Designing a minibinder for the acyl-CoA thioester hydrolase YbgC

Target, YbgC: MSKMLFRWPIRVYYEDTDASGVVYHARYLFFYERARTEMLREKGYNQQYMLDKQVGFVVSRMTIDYRKPAKLDDQLVVESEIMSIRGASLTFIQRIVDCKGLVISNAECLVVCVNSSQMKPIALPKSIVAEFK

Starting binder: SYYRVTVDLDLNMGPNPAGWRAVARRFERQARRSRDDPEARAEVIMELDVLIYLLERHGNRRLAALFRRLLRRFRRRH

Modelled complex:
Amino acid sequence: MSKMLFRWPIRVYYEDTDASGVVYHARYLFFYERARTEMLREKGYNQQYMLDKQVGFVVSRMTIDYRKPAKLDDQLVVESEIMSIRGASLTFIQRIVDCKGLVISNAECLVVCVNSSQMKPIALPKSIVAEFK
Amino acid sequence: SYYRVTVDLDLNMGPNPAGWRAVARRFERQARRSRDDPEARAEVIMELDVLIYLLERHGNRRLAALFRRLLRRFRRRH
């Protein structure tokens, strides 16, 4: 089915960096999360819709490779694709690419659809399954 | 340098104090073993920061604070 590569631009700002001007490694999680959020938004699953339906997406497992540090004012792109879909979960494969085309980080994220009030797994909305299948 | 970290949050674990104490003890052992190895130290720090971030995003601020205190102790000299 569709293995659409979704791209989301990120500029590294001062708030993303430590005293040495290098991006603090935990900030990469924000970059990856923003990209997943915007990928879902493009298909109609914006944050207000999620709030109204009490649907949430939480990462239950995250693997990250840190290959090369990003620095202040870098122009990056987060590339995202869905590798697999299960009843309640999506597996994302993501990478961060710099302006020269170098992959500086990779990630695999197991994301579980939950009822946000109880934090219990729930089935993925059928429209998400159809849209990314 | 190349670093690879994996953090797995078991959504069925809930607020299981014994399970989370075991996780904390594992990090304490890793911190002691990495004391004289800058690359191993960096990996432990990275793993803890990822865990803390995920716990905060899951709304588990109390556990995030516990691991933040552990990270703080690890970074101090003895």
């Amino acid at each position: 089915m569709s293995k659409m590569l979704f791209r989301w631009p990120i500029r590294v700002y001062y708030e993303d960096t430590d005293a040495s001007g290098v991006v603090y490694h935990a900030r990469y999680l924000f970059f990856y999360e923003r990209a997943r959020t915007e990928m879902l938004r493009e298909k109609g699953y914006n944050q207000q819709y999620m709030l109204d339906k009490q649907v949430g997406f939480v990462v239950s497992r995250m693997t990250i490779d840190y290959r090369k540090p990003a620095k202040l004012d870098d122009q990056l792109v987060v590339e995202s694709e869905i590798m697999s879909i299960r009843g309640a979960s999506l597996t994302f494969i993501q990478r961060i690419v710099d302006c020269k085309g170098l992959v500086i980080s990779n990630a695999e994220c197991l994301v579980v659809c939950v009822n946000s009030s109880q934090m219990k797994p729930i089935a993925l909305p059928k429209s998400i399954v159809a849209e990314f299948k | 340098s190349y670093y690879r970290v994996t953090v797995d949050l078991d959504l069925n674990m809930g607020p299981n104090p014994a399970g989370w104490r075991a996780v904390a003890r594992r990090f304490e052992r890793q911190a002691r073993r990495s004391r004289d190895d800058p690359e191993a130290r960096a990996e432990v720090i990275m793993e803890l920061d990822v865990l803390i971030y995920l716990l905060e995003r899951h709304g588990n601020r109390r556990l995030a604070a516990l691991f933040r205190r552990l990270l703080r102790r690890f970074r101090r000299r003895h």

Every structure here, and every verdict on binding, came from computation rather than experiment.

Round 1. We began with four binder replacements: Tyr3 to His, Tyr53 to Asn, Leu54 to Gln and Arg57 to Asp. This binder was predicted to bind far more weakly than its parent, the starting design, and no reliable pose emerged. In the parent, Tyr3 lay against target Tyr66. On the binder's second helix, Tyr53 covered target Leu29 and Phe30, Leu54 touched target Val59, and both Tyr53 and Arg57 bonded to target Glu33. The replacements probably sacrificed hydrophobic cover and set like charges face to face.

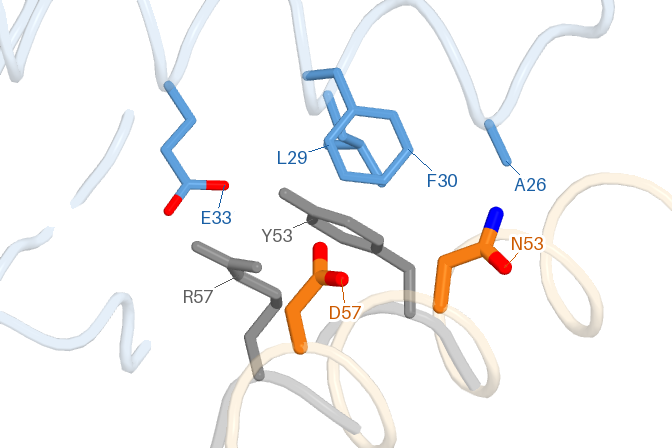
Tyr53 to Asn and Arg57 to Asp, laid onto the parent's pose near target Leu29, Phe30 and Glu33, with old side chains gray, new ones orange and target residues blue. Dashes in these pictures mark polar contacts in a single prediction; the description keeps to bonds found in a majority of the models.

Round 2. For the binder carrying Met46 to Leu and Tyr53 to Met, predicted association was disfavored relative to the parent. Leu46 kept the contacts with target His25 and Tyr66. Met53 still covered target Leu29 and Phe30 and reached Ala26, but had no hydroxyl for Glu33, a plausible source of the loss.

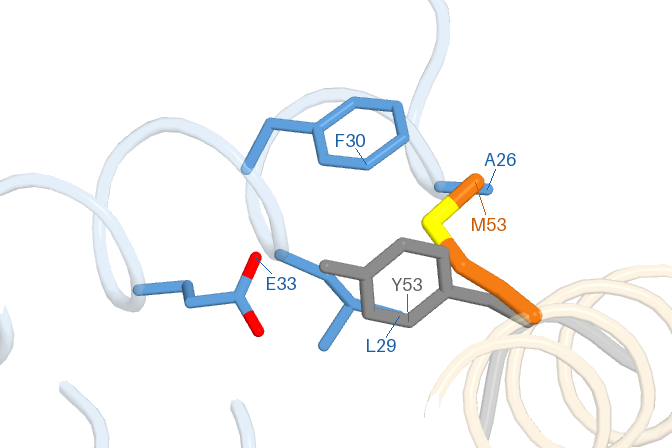
Tyr53 to Met beside target Ala26, Leu29, Phe30 and Glu33.

Round 3. The variant with Ser1 to Tyr, Leu9 to Trp, Met46 to Leu and Tyr53 to Phe was predicted to be much the weaker binder. Its placement was uncertain, leaving no new contacts to read. Phe53 lacked the hydroxyl, and tryptophan may have crowded the binder's strand near target Ser60.

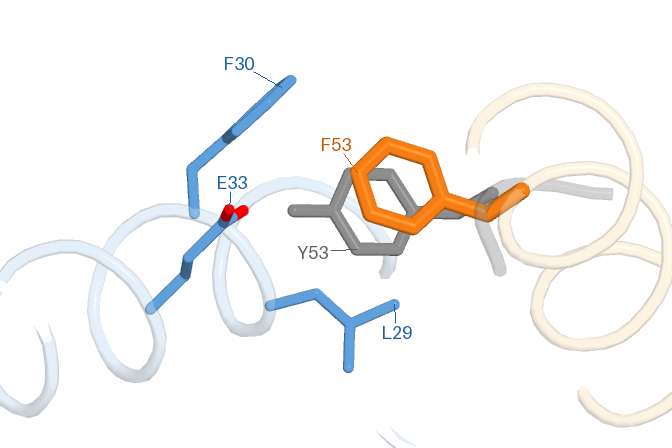
Tyr53 to Phe, laid onto the parent's pose near target Leu29, Phe30 and Glu33.

Round 4. Ser1 to Glu with Met46 to Arg amounted to a large downgrade in predicted binding. Residue 1 only grazed the target either way. Arg46, however, gave up methionine's contacts with target His25 and Tyr66, suggesting that this aromatic patch preferred a nonpolar partner.

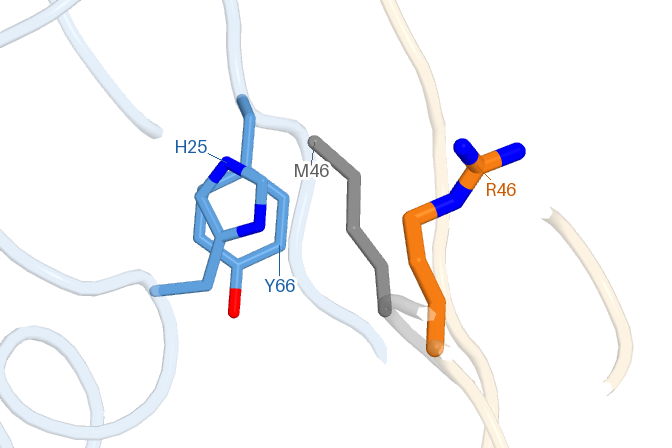
Met46 to Arg near target His25 and Tyr66.

Round 5. As far as modelled binding went, Tyr53 to Phe with Leu54 to Asp was severely detrimental. No dependable pose was found. The pair removed the hydroxyl that had bonded to target Glu33 and put a charge where leucine had met target Val59, either of which could have hurt.

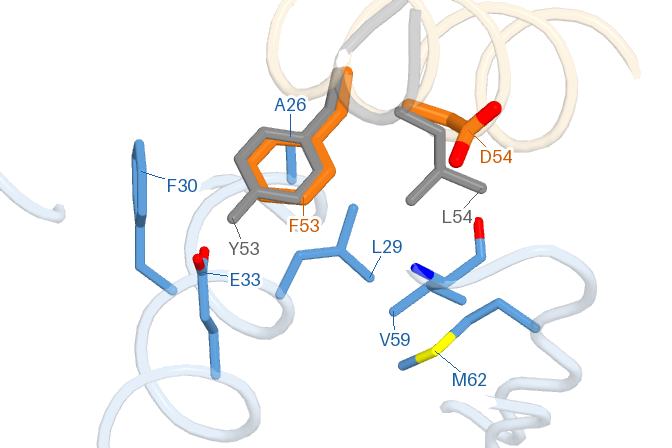
Tyr53 to Phe and Leu54 to Asp, laid onto the parent's pose near target Leu29, Phe30, Glu33 and Val59.

Round 6. Next came Tyr3 to Ile, Leu9 to Ile, Pro15 to Gln and Ala42 to Leu. This binder was predicted to bind more strongly and became the parent. Ile3 and Ile9 kept their backbone hydrogen bonds to target Tyr66 and Ser60; Ile3 shed the ring's packing, while Ile9 added contact with Ser60. Binder Leu11 and His58 gained contacts with target Pro121 and Met119, respectively, while residues 15 and 42 made no lasting contact. Isoleucine favors strands and may have steadied this one, though no replacement could be credited alone.

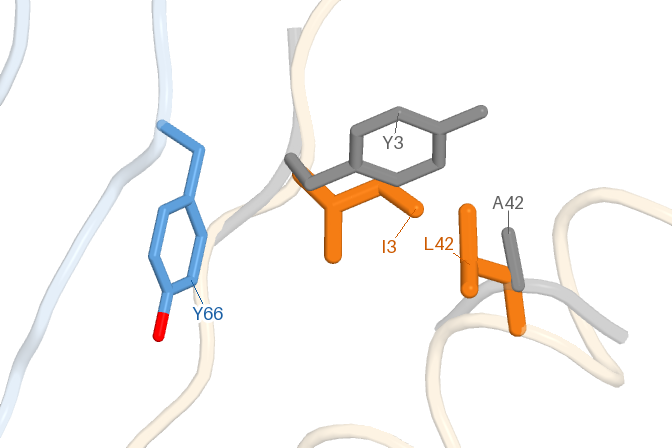
Tyr3 to Ile and Ala42 to Leu, with target Tyr66.

Round 7. With Asp8 to Tyr and Leu11 to Thr, computed association was less favorable than the parent's. Tyr8 still touched target Arg61 but lost the salt bridge, and the smaller Thr11 only brushed the hydrophobic patch around target Pro121. Both losses could have mattered.

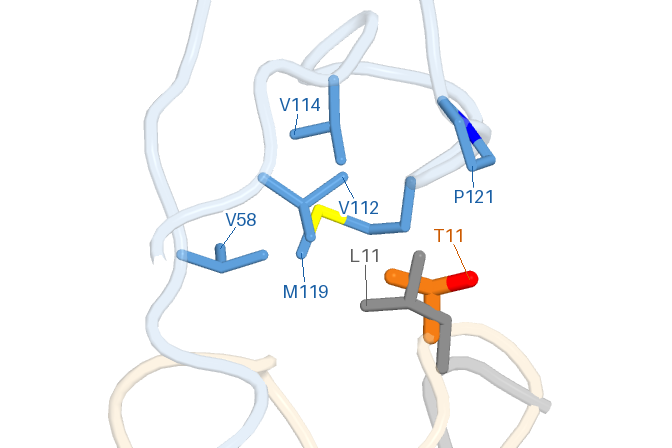
Leu11 to Thr near target Val58, Val112, Val114, Met119 and Pro121.

Round 8. Versus the parent, the variant with Tyr2 to Glu, Asp8 to Asn, Tyr53 to Ser and Arg57 to Lys was probably the weaker binder. Lys57 preserved the salt bridge to target Glu33, but neutral Asn8 lost the one to target Arg61. Ser53 hardly reached target Leu29, and Glu2 retained only target Arg67 from tyrosine's three neighbors. The thinner interface likely explained the decline.

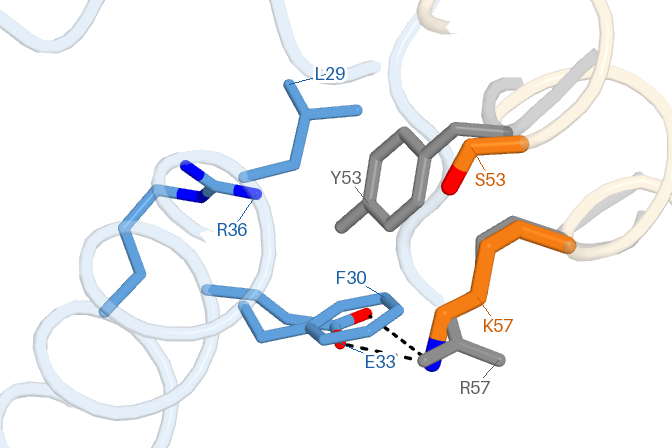
Tyr53 to Ser and Arg57 to Lys near target Leu29, Phe30, Glu33 and Arg36.

Round 9. Val7 to Tyr with Arg75 to Phe was a predicted downgrade to binding. Tyr7 kept the backbone pairing with target Met62, but its ring gained no contact. Phe75, on the binder's third helix, lost arginine's hydrogen bond to target Tyr24. That loss, or excess bulk on the strand, may have been responsible.

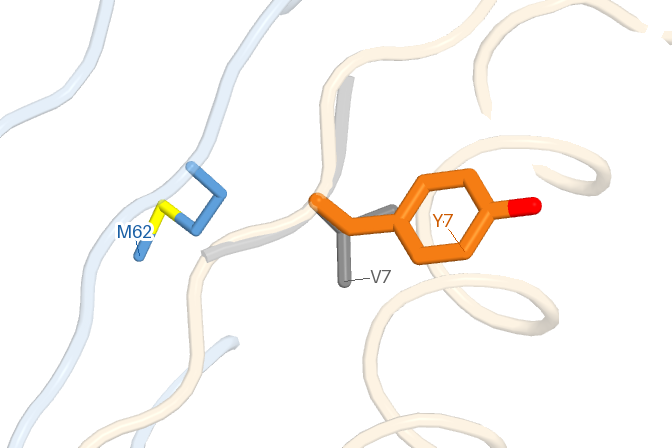
Val7 to Tyr beside target Met62.

Round 10. For predicted binding, Ile3 to Phe with Asp49 to Ser was detrimental. Phe3 added packing against target His25 and Tyr66, while Ser49 dropped the hydrogen bonds to target Tyr24 and His25 and only skimmed Ala26. The extra aromatic contact either failed to compensate or was itself unwelcome.

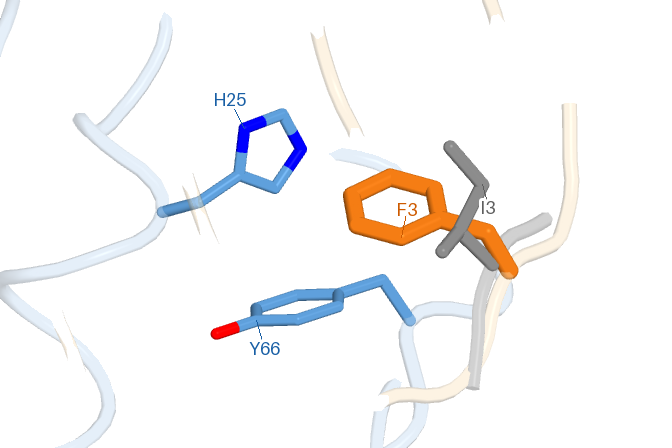
Ile3 to Phe beside target His25 and Tyr66.

Round 11. We then saw Ile9 to Gln with Leu11 to Phe. This binder was expected to bind far more weakly than the parent. Gln9 kept its backbone pairing with target Ser60 but lost the packing there, while Phe11 spread from target Pro121 across neighbors including Val58, Val112 and Met119. The contacts did not readily explain so large a drop.

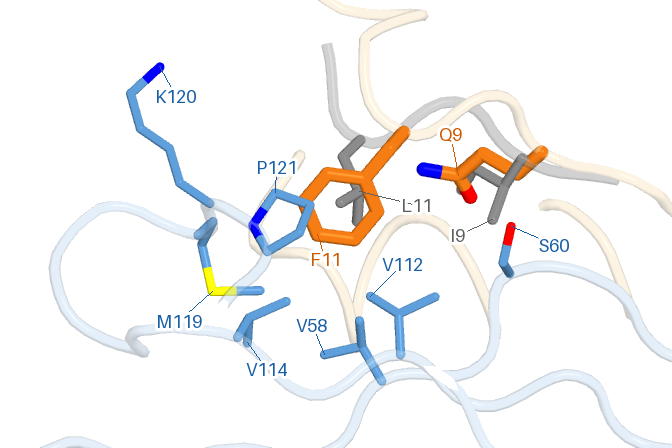
Leu11 to Phe and Ile9 to Gln near target Val58, Ser60, Val112, Met119 and Pro121.

Round 12. For the binder carrying Tyr2 to Trp and Leu54 to Met, predicted association was about on par with the parent, which stayed. Trp2 kept target Arg67 but left Asp65 and Tyr66, whereas Met54 extended from target Val59 to Ser60 and Arg61. The changes may have offset each other, or both mattered little.

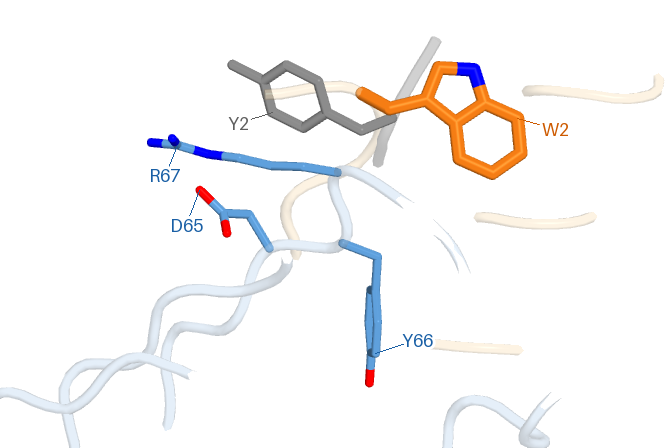
Tyr2 to Trp near target Asp65, Tyr66 and Arg67.

Round 13. The variant with Ile3 to Met and Val50 to Ile was probably the stronger binder, and it became the parent. Met3 maintained the backbone pairing with target Tyr66. Ile50, one carbon larger than valine, held target Leu29 and also reached Met62. Better filling between the target's helix and strand was a plausible explanation, although Met3 could have contributed.

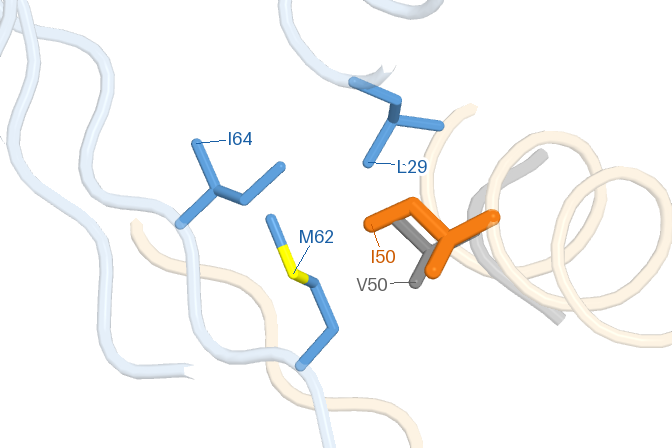
Val50 to Ile among target Leu29, Met62 and Ile64.

Round 14. Met3 to Tyr with Val7 to Leu marked a steep downgrade in modelled binding. Both kept their backbone bonds, and Tyr3 leaned on target Tyr66 again. But binder Ile50 lost target Met62, and binder His58 lost target Met119. Larger side chains on the strand may have disturbed the neighboring helix's fit.

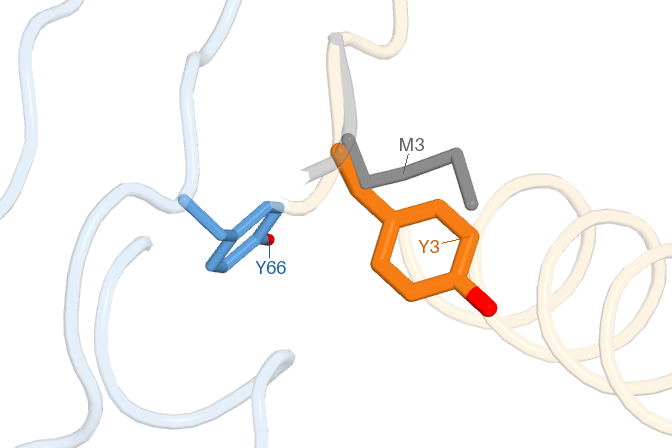
Met3 to Tyr beside target Tyr66.

Round 15. In terms of predicted binding, Ala24 to Leu with Met46 to Leu was beneficial, and both were carried forward. Leu24, on the binder's first helix, made no consistent target contact, and Leu46 kept target His25 and Tyr66. Binder Ile50 now reached target Ile64, and Tyr53 bonded to target Arg36, while Asp49 lost its hydrogen bonds. The helix may have settled differently. This result also pointed toward the other replacements as the trouble in rounds 2 and 3.

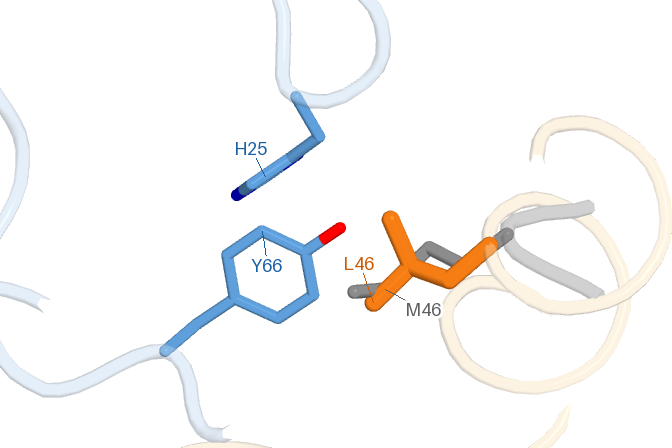
Met46 to Leu beside target His25 and Tyr66.

Round 16. We turned to Asp8 to Ser with Leu42 to Val. This binder was predicted to bind more weakly than the parent. Ser8 stayed against target Arg61 without the salt bridge, and Val42 lost a faint touch on target His25. The missing charge pair seemed the likelier cause.

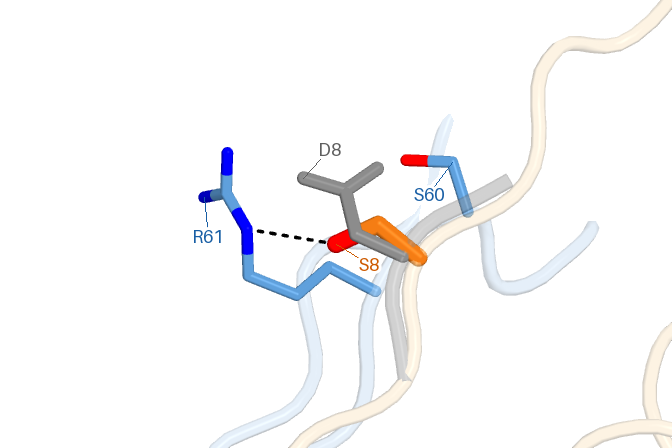
Asp8 to Ser near target Ser60 and Arg61.

Round 17. With Val5 to Ile and Asn60 to Arg, computed association was strongly disfavored relative to the parent. Ile5 kept the backbone pairing with target Ile64, and the binder's loop residue 60 had no stable target contact before or after. The contacts left this result unexplained.

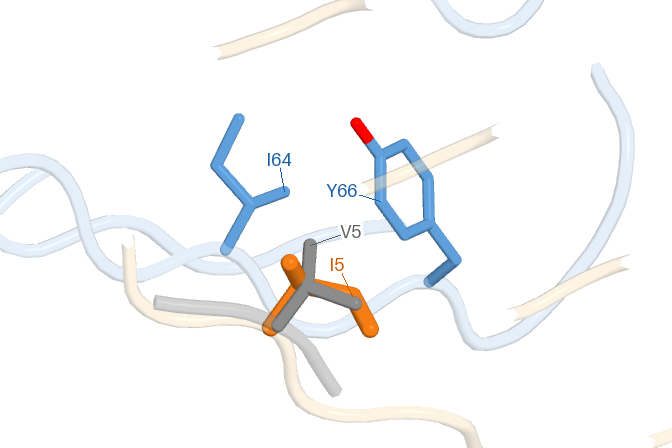
Val5 to Ile near target Ile64 and Tyr66.

Round 18. Versus the parent, the variant with Met3 to Leu, Val5 to Ile, Asp8 to Phe and Asp49 to Glu was probably the weaker binder. The strand pairing survived, Leu3 added contact with target Tyr66, and Glu49 still touched target Ala26. However, Phe8 lost the salt bridge to target Arg61, and the contacts with target Ile64 and Arg36 gained in round 15 disappeared, which together may have accounted for the decline.

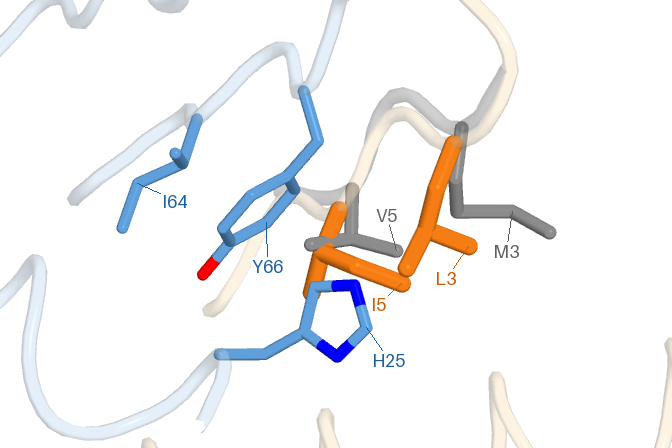
Met3 to Leu and Val5 to Ile near target His25, Ile64 and Tyr66.

The best design was therefore that of round 15, predicted to bind far better than the start, with a confidently modelled interface. It differed from the start by Met3, Ile9, Gln15, Leu24, Leu42, Leu46 and Ile50.

Final binder: SYMRVTVDIDLNMGQNPAGWRAVLRRFERQARRSRDDPEARLEVILELDILIYLLERHGNRRLAALFRRLLRRFRRRH

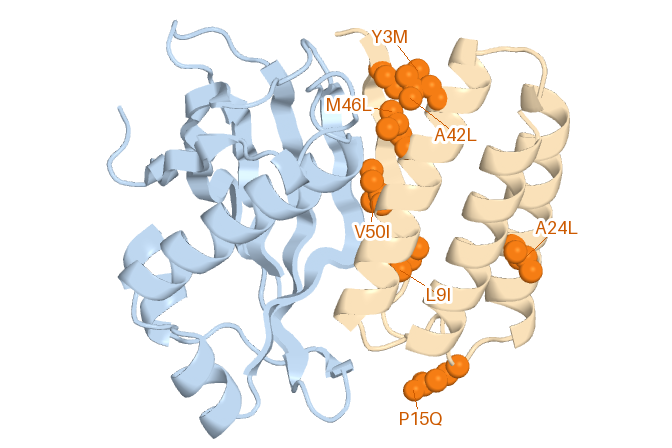
The final complex, with the target pale blue, the binder pale orange and side chains that differ from the start as orange spheres.

So what did this target want? The predictions favored a binder strand whose residues 3, 5, 7 and 9 paired through the backbone with target Tyr66, Ile64, Met62 and Ser60. The preferred side chains there were methionine or isoleucine at 3, valine at 5 and 7, and isoleucine at 9. Asp8 supplied a negative charge for target Arg61, and Leu11 met the patch around target Pro121.

On the binder's helix, the predictions favored nonpolar residues at 46, 50 and 54, facing target His25 and Tyr66, Leu29 and Ile64, and Val59, respectively. They also favored Tyr53, with its ring on target Leu29 and Phe30 and its hydroxyl toward Glu33 and Arg36, alongside a positive residue at 57 for Glu33.

Variants that replaced Asp8 or Tyr53, put a charge at 46 or 54, or added aromatic bulk at 3, 7, 9 or 11 were all predicted to bind less well. Since replacements always came in groups, these preferences remained inferences, and extra contact alone never guaranteed a better prediction.